# Side-chain replacements in a minibinder against a Pseudomonas DUF2513 domain-containing protein

The target was a DUF2513 domain-containing protein from Pseudomonas.

Target sequence: MKRDMDVIRQILLALDEDGVLLLTGVDGMDKDVFCFHAQLLLEAGLAEGALGSKNRGYPASAQLWRLTWEGFDFAATIREETLWKKAKDVILKPSASWSFGLLREYLKTEMARKLPGLEQIL

Starting minibinder sequence: GHERAKEILARMGVSEDHLTPEGLSRGRKVTRRQLEALSDEELEAILRYFEYLRQEAREAEPPDEERRRQREMFILVLERLIEAVRREQRRQRQ

Co-folded model of the target and the binder:
Amino acid sequence: MKRDMDVIRQILLALDEDGVLLLTGVDGMDKDVFCFHAQLLLEAGLAEGALGSKNRGYPASAQLWRLTWEGFDFAATIREETLWKKAKDVILKPSASWSFGLLREYLKTEMARKLPGLEQIL
Amino acid sequence: GHERAKEILARMGVSEDHLTPEGLSRGRKVTRRQLEALSDEELEAILRYFEYLRQEAREAEPPDEERRRQREMFILVLERLIEAVRREQRRQRQ
Repeated sequence: MKRDMDVIRQILLALDEDGVLLLTGVDGMDKDVFCFHAQLLLEAGLAEGALGSKNRGYPASAQLWRLTWEGFDFAATIREETLWKKAKDVILKPSASWSFGLLREYLKTEMARKLPGLEQIL
Repeated sequence: GHERAKEILARMGVSEDHLTPEGLSRGRKVTRRQLEALSDEELEAILRYFEYLRQEAREAEPPDEERRRQREMFILVLERLIEAVRREQRRQRQ
């Protein structure tokens, strides 16, 4: 199974909803897909939670409790669908090498360009 | 014994078979809004049930590492639910 950034976005936005205390799945998402990506979110420092025993190279269960500081920051940059779609077209296209760091910098820069007055500083 | 709590949880979309170490894999989202809809009596009822389940899980002797980890994950869920219910009780009593 490979990392899918659309799945990462879905989980982060579900966890970012107001009042969420515990997330052990997302409606319509296969359990294996959720657990694989929950592990990645913990490894990346974007969420906090706990992982169950590994089966076939990924956890059999997972629970996410909250976003980290960096998780909230990243969620803010991916919340807008138009910006996310642009990031997929520009950064995630198969024809270009990309990294999570490059994606984060792109999203932060594009979000900043939309703020009045900040463009003069950048 | 805990039929009132089970009825309240069912209204919240939490069935009895989800509240087992094996049932945790069914994916759930628990929100503050779900708890805010409950009365103090209802919060107390589910709190007592969660505490009962936690105590039973703590006393269990799992036969292998997989079952031991499942029990640990289940206890963690219960601890988070218990704290959330207690926090809402404190909020309502102010």

All structures were computed, and every effect on binding was inferred from the modelled interfaces rather than measured.

## The binder's strand, the preceding loop and helix 4

The first variant carried V30S, in the binder's strand, and its predicted affinity was far lower than that of the starting design. Val30 had made backbone-to-backbone hydrogen bonds with target Leu21 and Leu22 and had rested against Leu22. With serine, the binder could not be placed reliably on the target, so no new contacts could be assigned. Valine is nonpolar and favors extended backbones, and the small, polar serine may have weakened both the packing and the strand pairing.

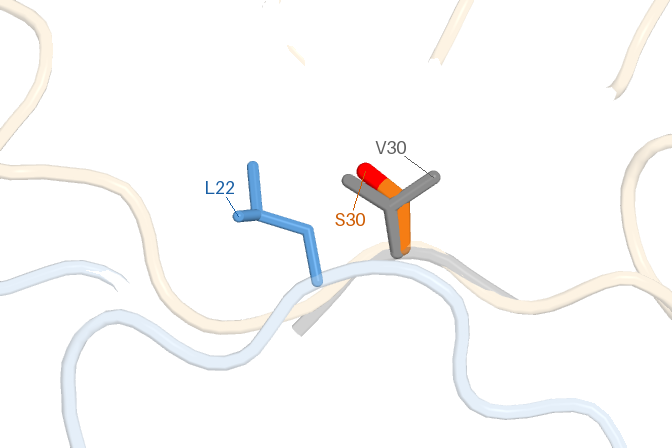
Binder replacement V30S beside target Leu22, with the old side chain in gray, the new one in orange and the target residue in blue. Each close-up shows one of several predicted models, with close polar atoms joined by dashes; only those that persist from model to model count as bonds in the text.

L76N, in helix 4, ranked worse than the starting design, which remained the incumbent, or best design so far. Leu76 had only grazed target Ala50 and Gln63, yet the asparagine variant gave no trustworthy model of the complex. Such marginal contacts explained little, although asparagine's polarity and poor helix propensity might have unsettled this part of the binder.

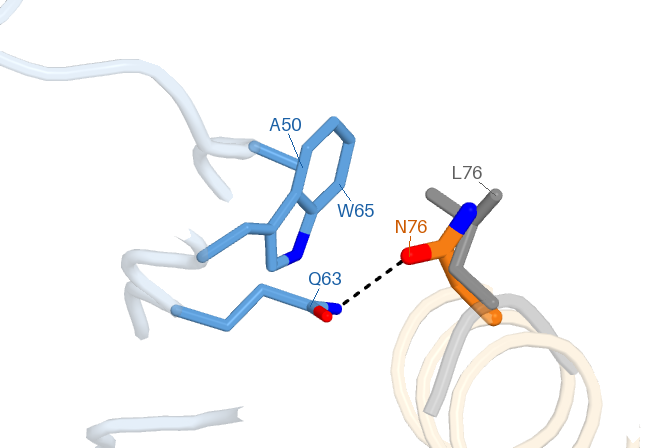
Binder replacement L76N with target Ala50, Gln63 and Trp65.

With R28F, in the loop preceding the strand, predicted affinity increased greatly. Arg28 had engaged target Thr24 through backbone hydrogen bonds alone. Phe28 kept these and added packing against target Leu22 and Thr24, suggesting that an aromatic ring covered the leucine and the threonine methyl group better than a flexible, charged chain. Elsewhere, binder Leu76 gained contact with target Gln63, while binder Val30 ceased to lean on Leu22. This variant became the incumbent.

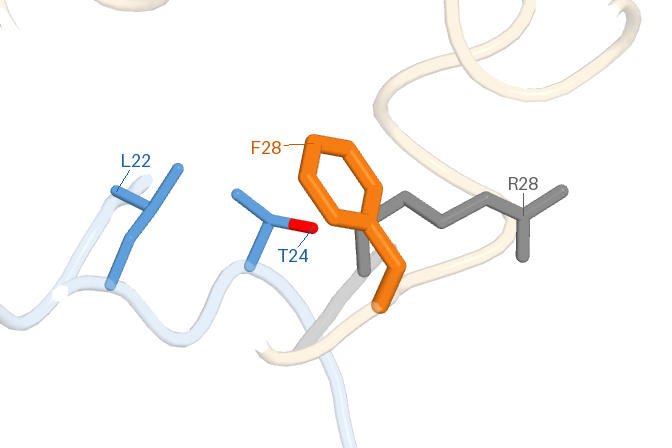
Binder replacement R28F with target Leu22 and Thr24.

V77H, in helix 4, was predicted to be strongly deleterious relative to the R28F design. Val77 had lain against target Gln63. His77 preserved that contact, formed a hydrogen bond to Gln63 and also reached target Thr24, so the contacts alone did not account for the loss. One possibility was that partly burying a larger, polar ring cost more than the hydrogen bond returned. Valine was retained.

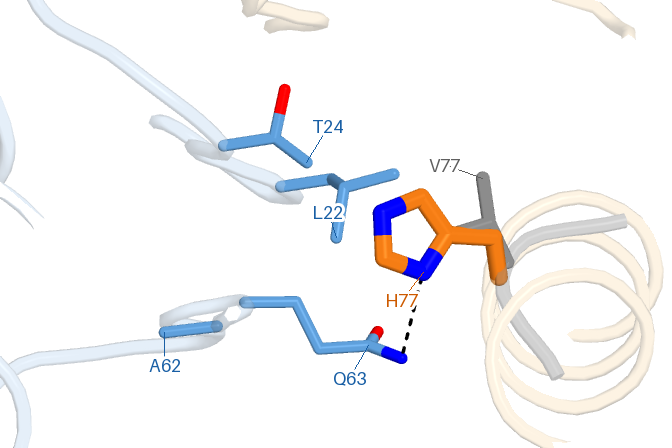
Binder replacement V77H among target Leu22, Thr24, Ala62 and Gln63.

Predicted affinity decreased with the strand replacement T31Y. Thr31 had touched target Val20, whereas Tyr31 lay against both Val20 and Glu17 of the target and hydrogen-bonded to the glutamate. Binder Leu76, however, lost its contact with target Gln63. The bulky ring may have gained its local interactions by altering how the rest of the binder sat, and it was not carried forward.

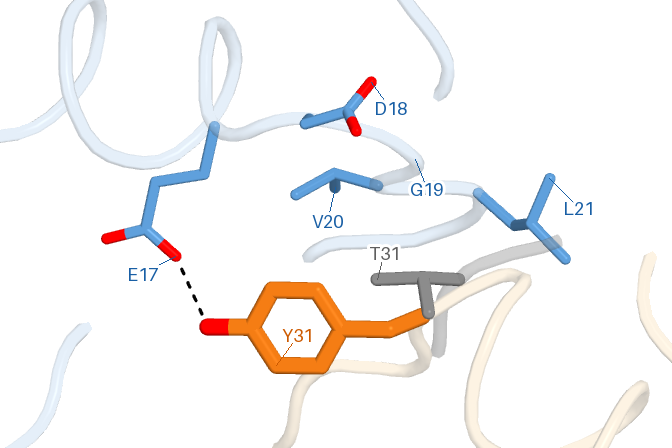
Binder replacement T31Y alongside the target segment from Glu17 to Leu21.

The loop replacement G27H was predicted to be neutral. Gly27 had lain at the very edge of contact with target Thr24 and Gly25, while His27 settled against target Gly25 and Val26. The backbone of binder Arg26 gained a hydrogen bond to Thr24, and binder Arg69 gained one to the backbone of target Leu51 as well as contact with target Gly52. Binder Leu76 again parted from target Gln63. The added contacts brought no net advantage, and the incumbent kept its glycine.

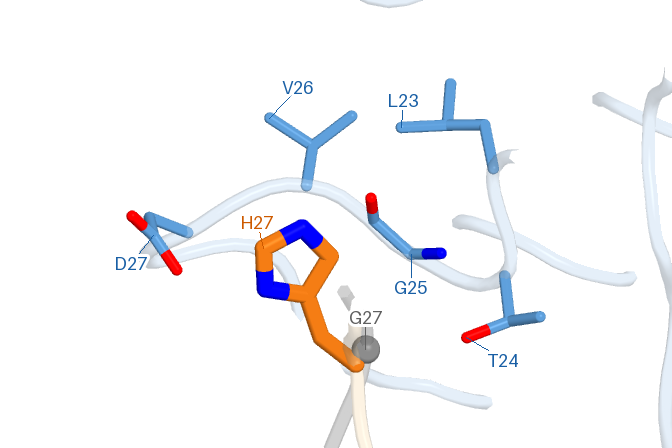
Binder replacement G27H alongside the target segment from Leu23 to Asp27.

S25L, in the same loop, ranked worse than the incumbent and was set aside. Serine and leucine both touched target Lys31, leaving no change in contacts to explain the result. A small hydroxyl-bearing side chain may simply have suited a loop position beside a charged residue better than a larger hydrophobic one.

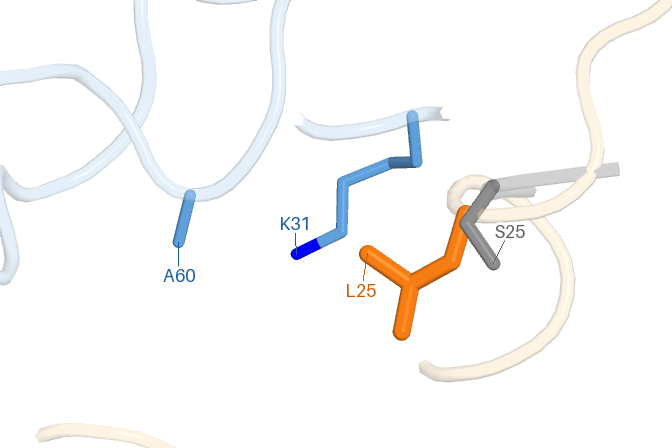
Binder replacement S25L with target Lys31 and Ala60.

## The contact surfaces of helices 2 and 4

R80L, in helix 4, gave a much lower predicted affinity. Arg80 had rested on target Trp65, close to the like charge of target Arg66. Leu80 still touched the tryptophan and removed that potential repulsion, but contacts disappeared further along the helix: binder Arg69, Met73 and Leu76 separated from target Ser53, Leu51 and Gln63, respectively. Arginine's long chain and flat, cationic end can interact favorably with an indole ring, which may have outweighed the nearby positive charge. Arg80 stayed in place.

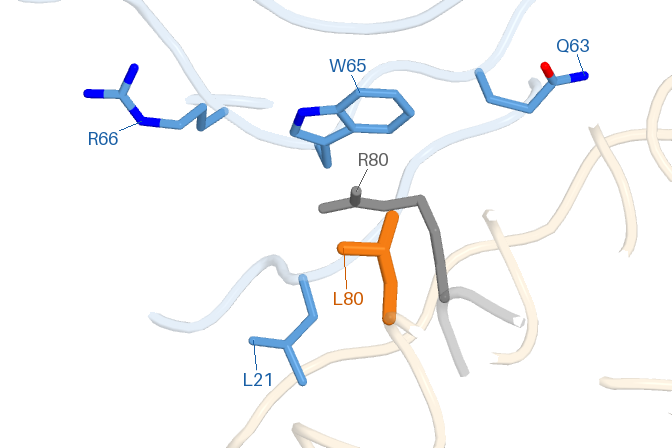
Binder replacement R80L with target Leu21, Gln63, Trp65 and Arg66.

The variant bearing R33K, in helix 2, ranked about level with the incumbent and did not displace it. Arg33 had formed a salt bridge with target Asp18, whereas Lys33 made no persistent contact with the target. That particular bridge therefore appeared dispensable, at least when the position remained positively charged.

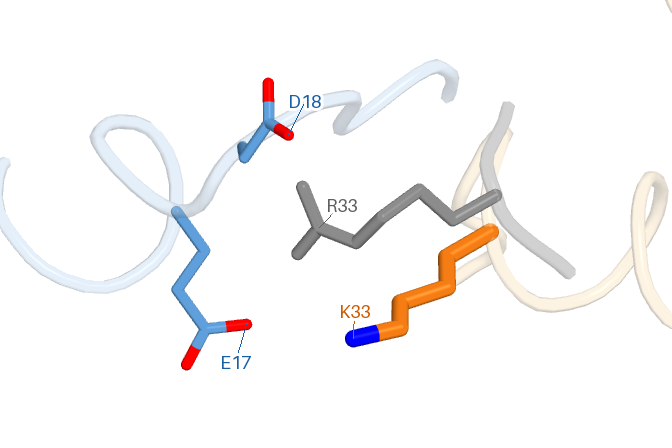
Binder replacement R33K with target Glu17 and Asp18.

At the same position, R33E was predicted to be deleterious. Like lysine, glutamate lost the salt bridge to target Asp18 and found no stable partner, so loss of the bridge could not distinguish the two variants. Longer-range electrostatics offered a likelier explanation, since arginine and lysine both complemented the acidic target loop containing Glu17 and Asp18, which would repel a carboxylate. Arg33 was retained.

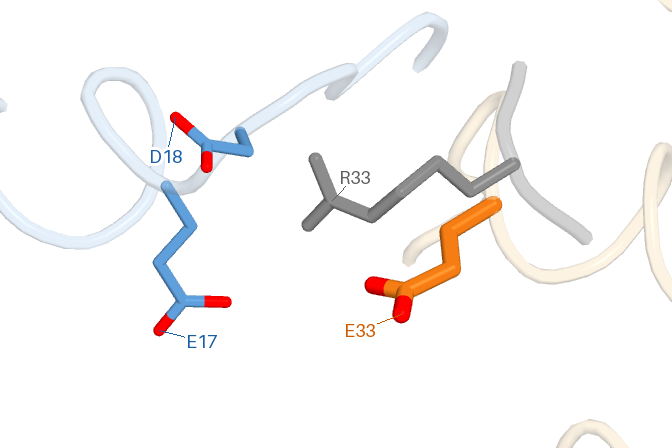
Binder replacement R33E with target Glu17 and Asp18.

Predicted affinity was higher with R69E, in helix 4. In the incumbent, Arg69 had touched only target Ser53. Glu69 lay against both Gly52 and Ser53 of the target and hydrogen-bonded to the Ser53 backbone, while binder Val77 gained contact with target Leu22. A carboxylate can accept a hydrogen bond from an exposed backbone amide, which plausibly made glutamate the better match for this target loop. The new incumbent carried R28F and R69E.

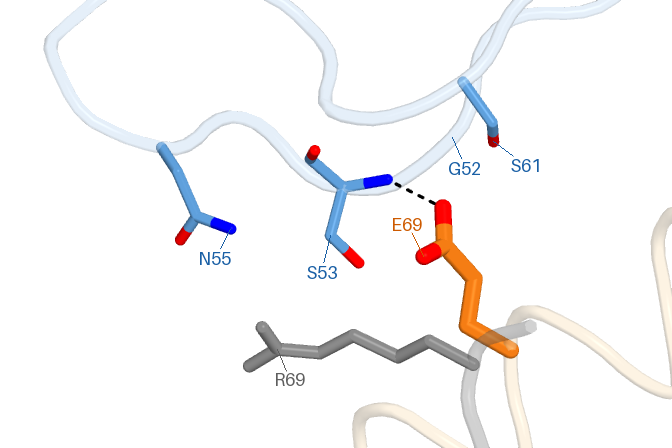
Binder replacement R69E with target Gly52, Ser53, Asn55 and Ser61.

M73L, one helical turn further on, ranked worse than this incumbent. Met73 had spread across target Ala50, Leu51, Ser61, Ala62 and Gln63, with a hydrogen bond from its backbone to Gln63. Leu73 preserved only the hydrogen bond. Although both side chains are hydrophobic, the long, flexible methionine apparently followed a surface that the shorter, branched leucine could not, and it was kept.

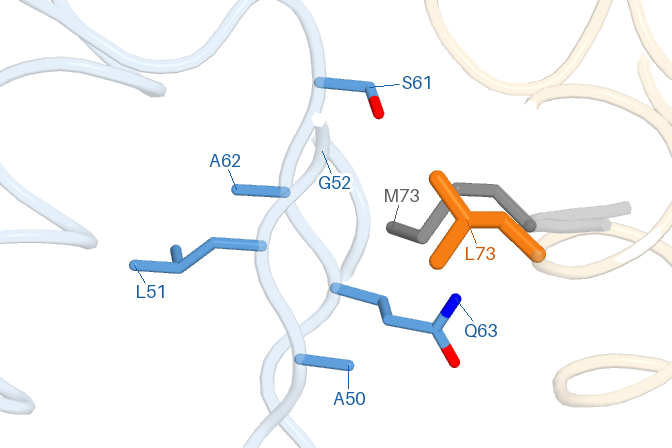
Binder replacement M73L with target Ala50 to Gly52 and Ser61 to Gln63.

Predicted affinity decreased sharply with R80Y, also in helix 4. Arg80 had contacted target Trp65, and Tyr80 did so too, while adding packing against target Leu21 and Leu22 and a hydrogen bond to the Leu21 backbone. Binder Thr31 gained contact with target Gly19, and binder Val77 lost its contact with Leu22. This richer set of interactions did not explain the outcome. As with leucine, the loss of arginine's charge or shape beside the tryptophan may have mattered more, and the incumbent stood.

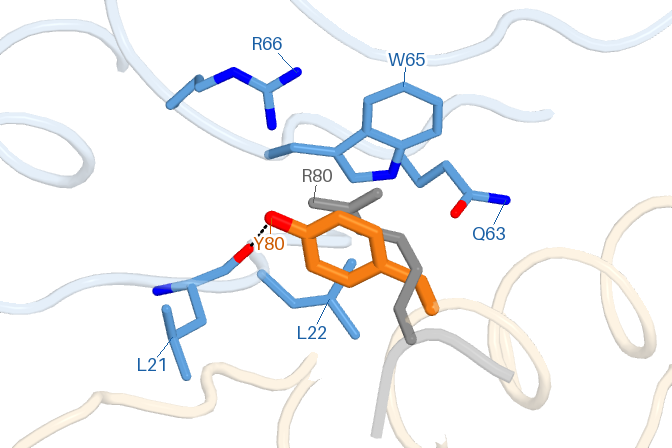
Binder replacement R80Y with target Leu21, Leu22, Gln63, Trp65 and Arg66.

R80L was then made in the background containing Glu69, where it ranked far worse than the incumbent. Leucine touched target Trp65 as arginine had, and this time no contacts were lost elsewhere. The losses along helix 4 in the earlier R80L variant were thus unlikely to be the whole explanation. Taken together, the variants at this position pointed to a property of arginine itself, possibly a cation–π interaction with Trp65, and arginine was again retained.

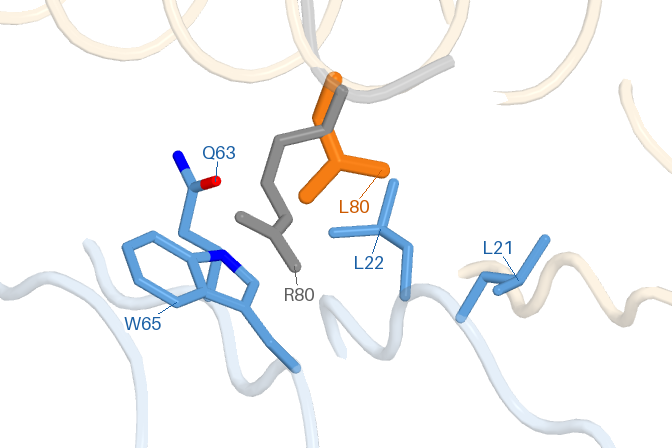
Binder replacement R80L with target Leu21, Leu22, Gln63 and Trp65.

## Positions facing the target loops at Thr24 and Ser53

The binder loop replacement F28N lowered predicted affinity. Asn28 maintained the backbone hydrogen bonds with target Thr24 but lacked the ring's packing against target Leu22 and Thr24. Binder Val30 regained its contact with Leu22, evidently without making up the difference. Because arginine, asparagine and phenylalanine all supported the same backbone bonds, the advantage of phenylalanine most likely came from its nonpolar packing. Phe28 remained.

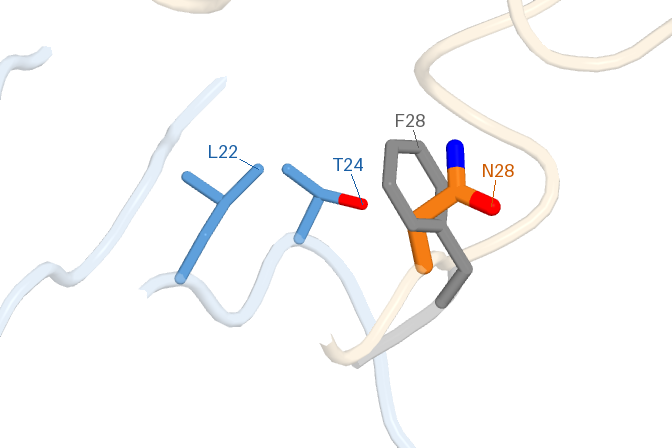
Binder replacement F28N with target Leu22 and Thr24.

E69K, in helix 4, was predicted to be deleterious and was not adopted. Lys69 still touched target Ser53 but lost glutamate's hydrogen bond to that residue's backbone and its contact with target Gly52. Binder Met73 also lost its packing against target Ala50 and its backbone hydrogen bond to target Gln63, and the backbone of binder Leu24 no longer bonded to target Thr24. Both lysine and arginine had now ranked below glutamate, consistent with a preference for a negatively charged hydrogen-bond acceptor here.

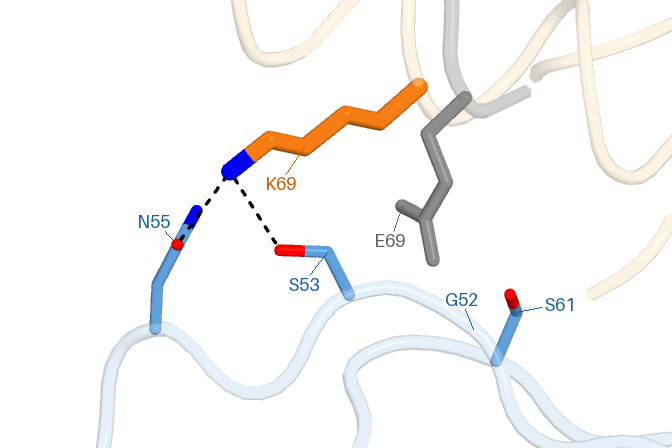
Binder replacement E69K with target Gly52, Ser53, Asn55 and Ser61.

With L24F, in the binder loop, predicted affinity increased. Leu24 had contributed only a hydrogen bond from its backbone to target Thr24. Phe24 retained it and also lay against target Thr24 and Ser61, although binder Val77 lost contact with target Leu22. The broader ring appeared to span two target loops that leucine had left uncovered, and this variant became the incumbent.

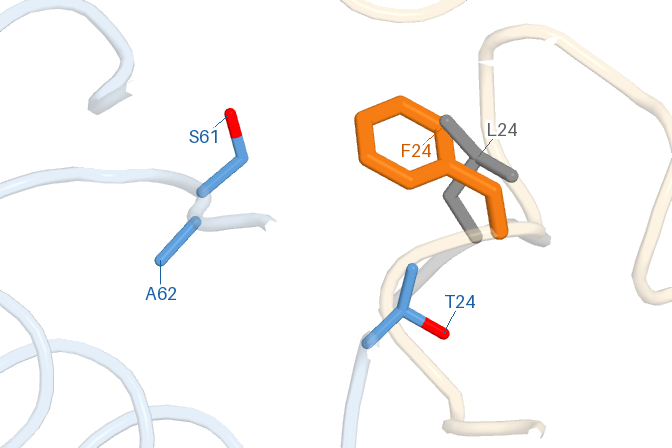
Binder replacement L24F with target Thr24, Ser61 and Ala62.

## The interface as a whole

The best design overall combined L24F, R28F and R69E. It ranked far better than the starting design, and its interface was predicted with confidence.

Final minibinder sequence: GHERAKEILARMGVSEDHLTPEGFSRGFKVTRRQLEALSDEELEAILRYFEYLRQEAREAEPPDEERREQREMFILVLERLIEAVRREQRRQRQ

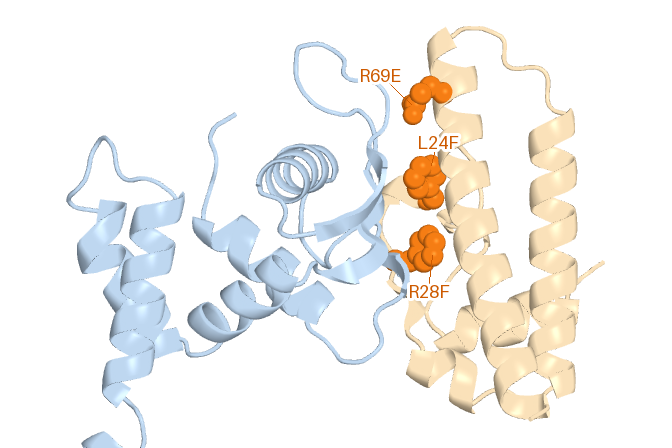
The whole final complex, with the target in pale blue, the binder in pale orange and the side chains changed by L24F, R28F and R69E as orange spheres.

The predictions favored a binder that paired its backbone with the target stretch from Gly19 to Thr24 and covered the adjoining surface with nonpolar side chains. Binder Phe28, Val30 and Arg32 supplied the pairing, with valine strongly preferred to serine at position 30. Aromatic rings at binder positions 24 and 28 covered target Leu22, Thr24 and Ser61. Beside them, binder Lys29 and Arg33 formed salt bridges with target Glu17 and Asp18, respectively, and either arginine or lysine served at position 33.

Along binder helix 4, the models favored glutamate at position 69 for the backbone of target Ser53, a flexible methionine at 73 for the surface around target Ala50 and Ala62, and arginine at 80 against target Trp65, despite nearby target Arg66. Nonpolar residues were preferred at binder positions 76 and 77, and binder Leu81, which was not varied, added contact with target Leu22.

The predictions argued against the polar replacements tested at binder positions 28, 30, 76 and 77, negative charge at 33, positive charge at 69, added bulk at 25 and 31, and leucine at 73. They also strongly disfavored exchanging binder Arg80 for leucine or tyrosine, even when the new side chain touched more of the target.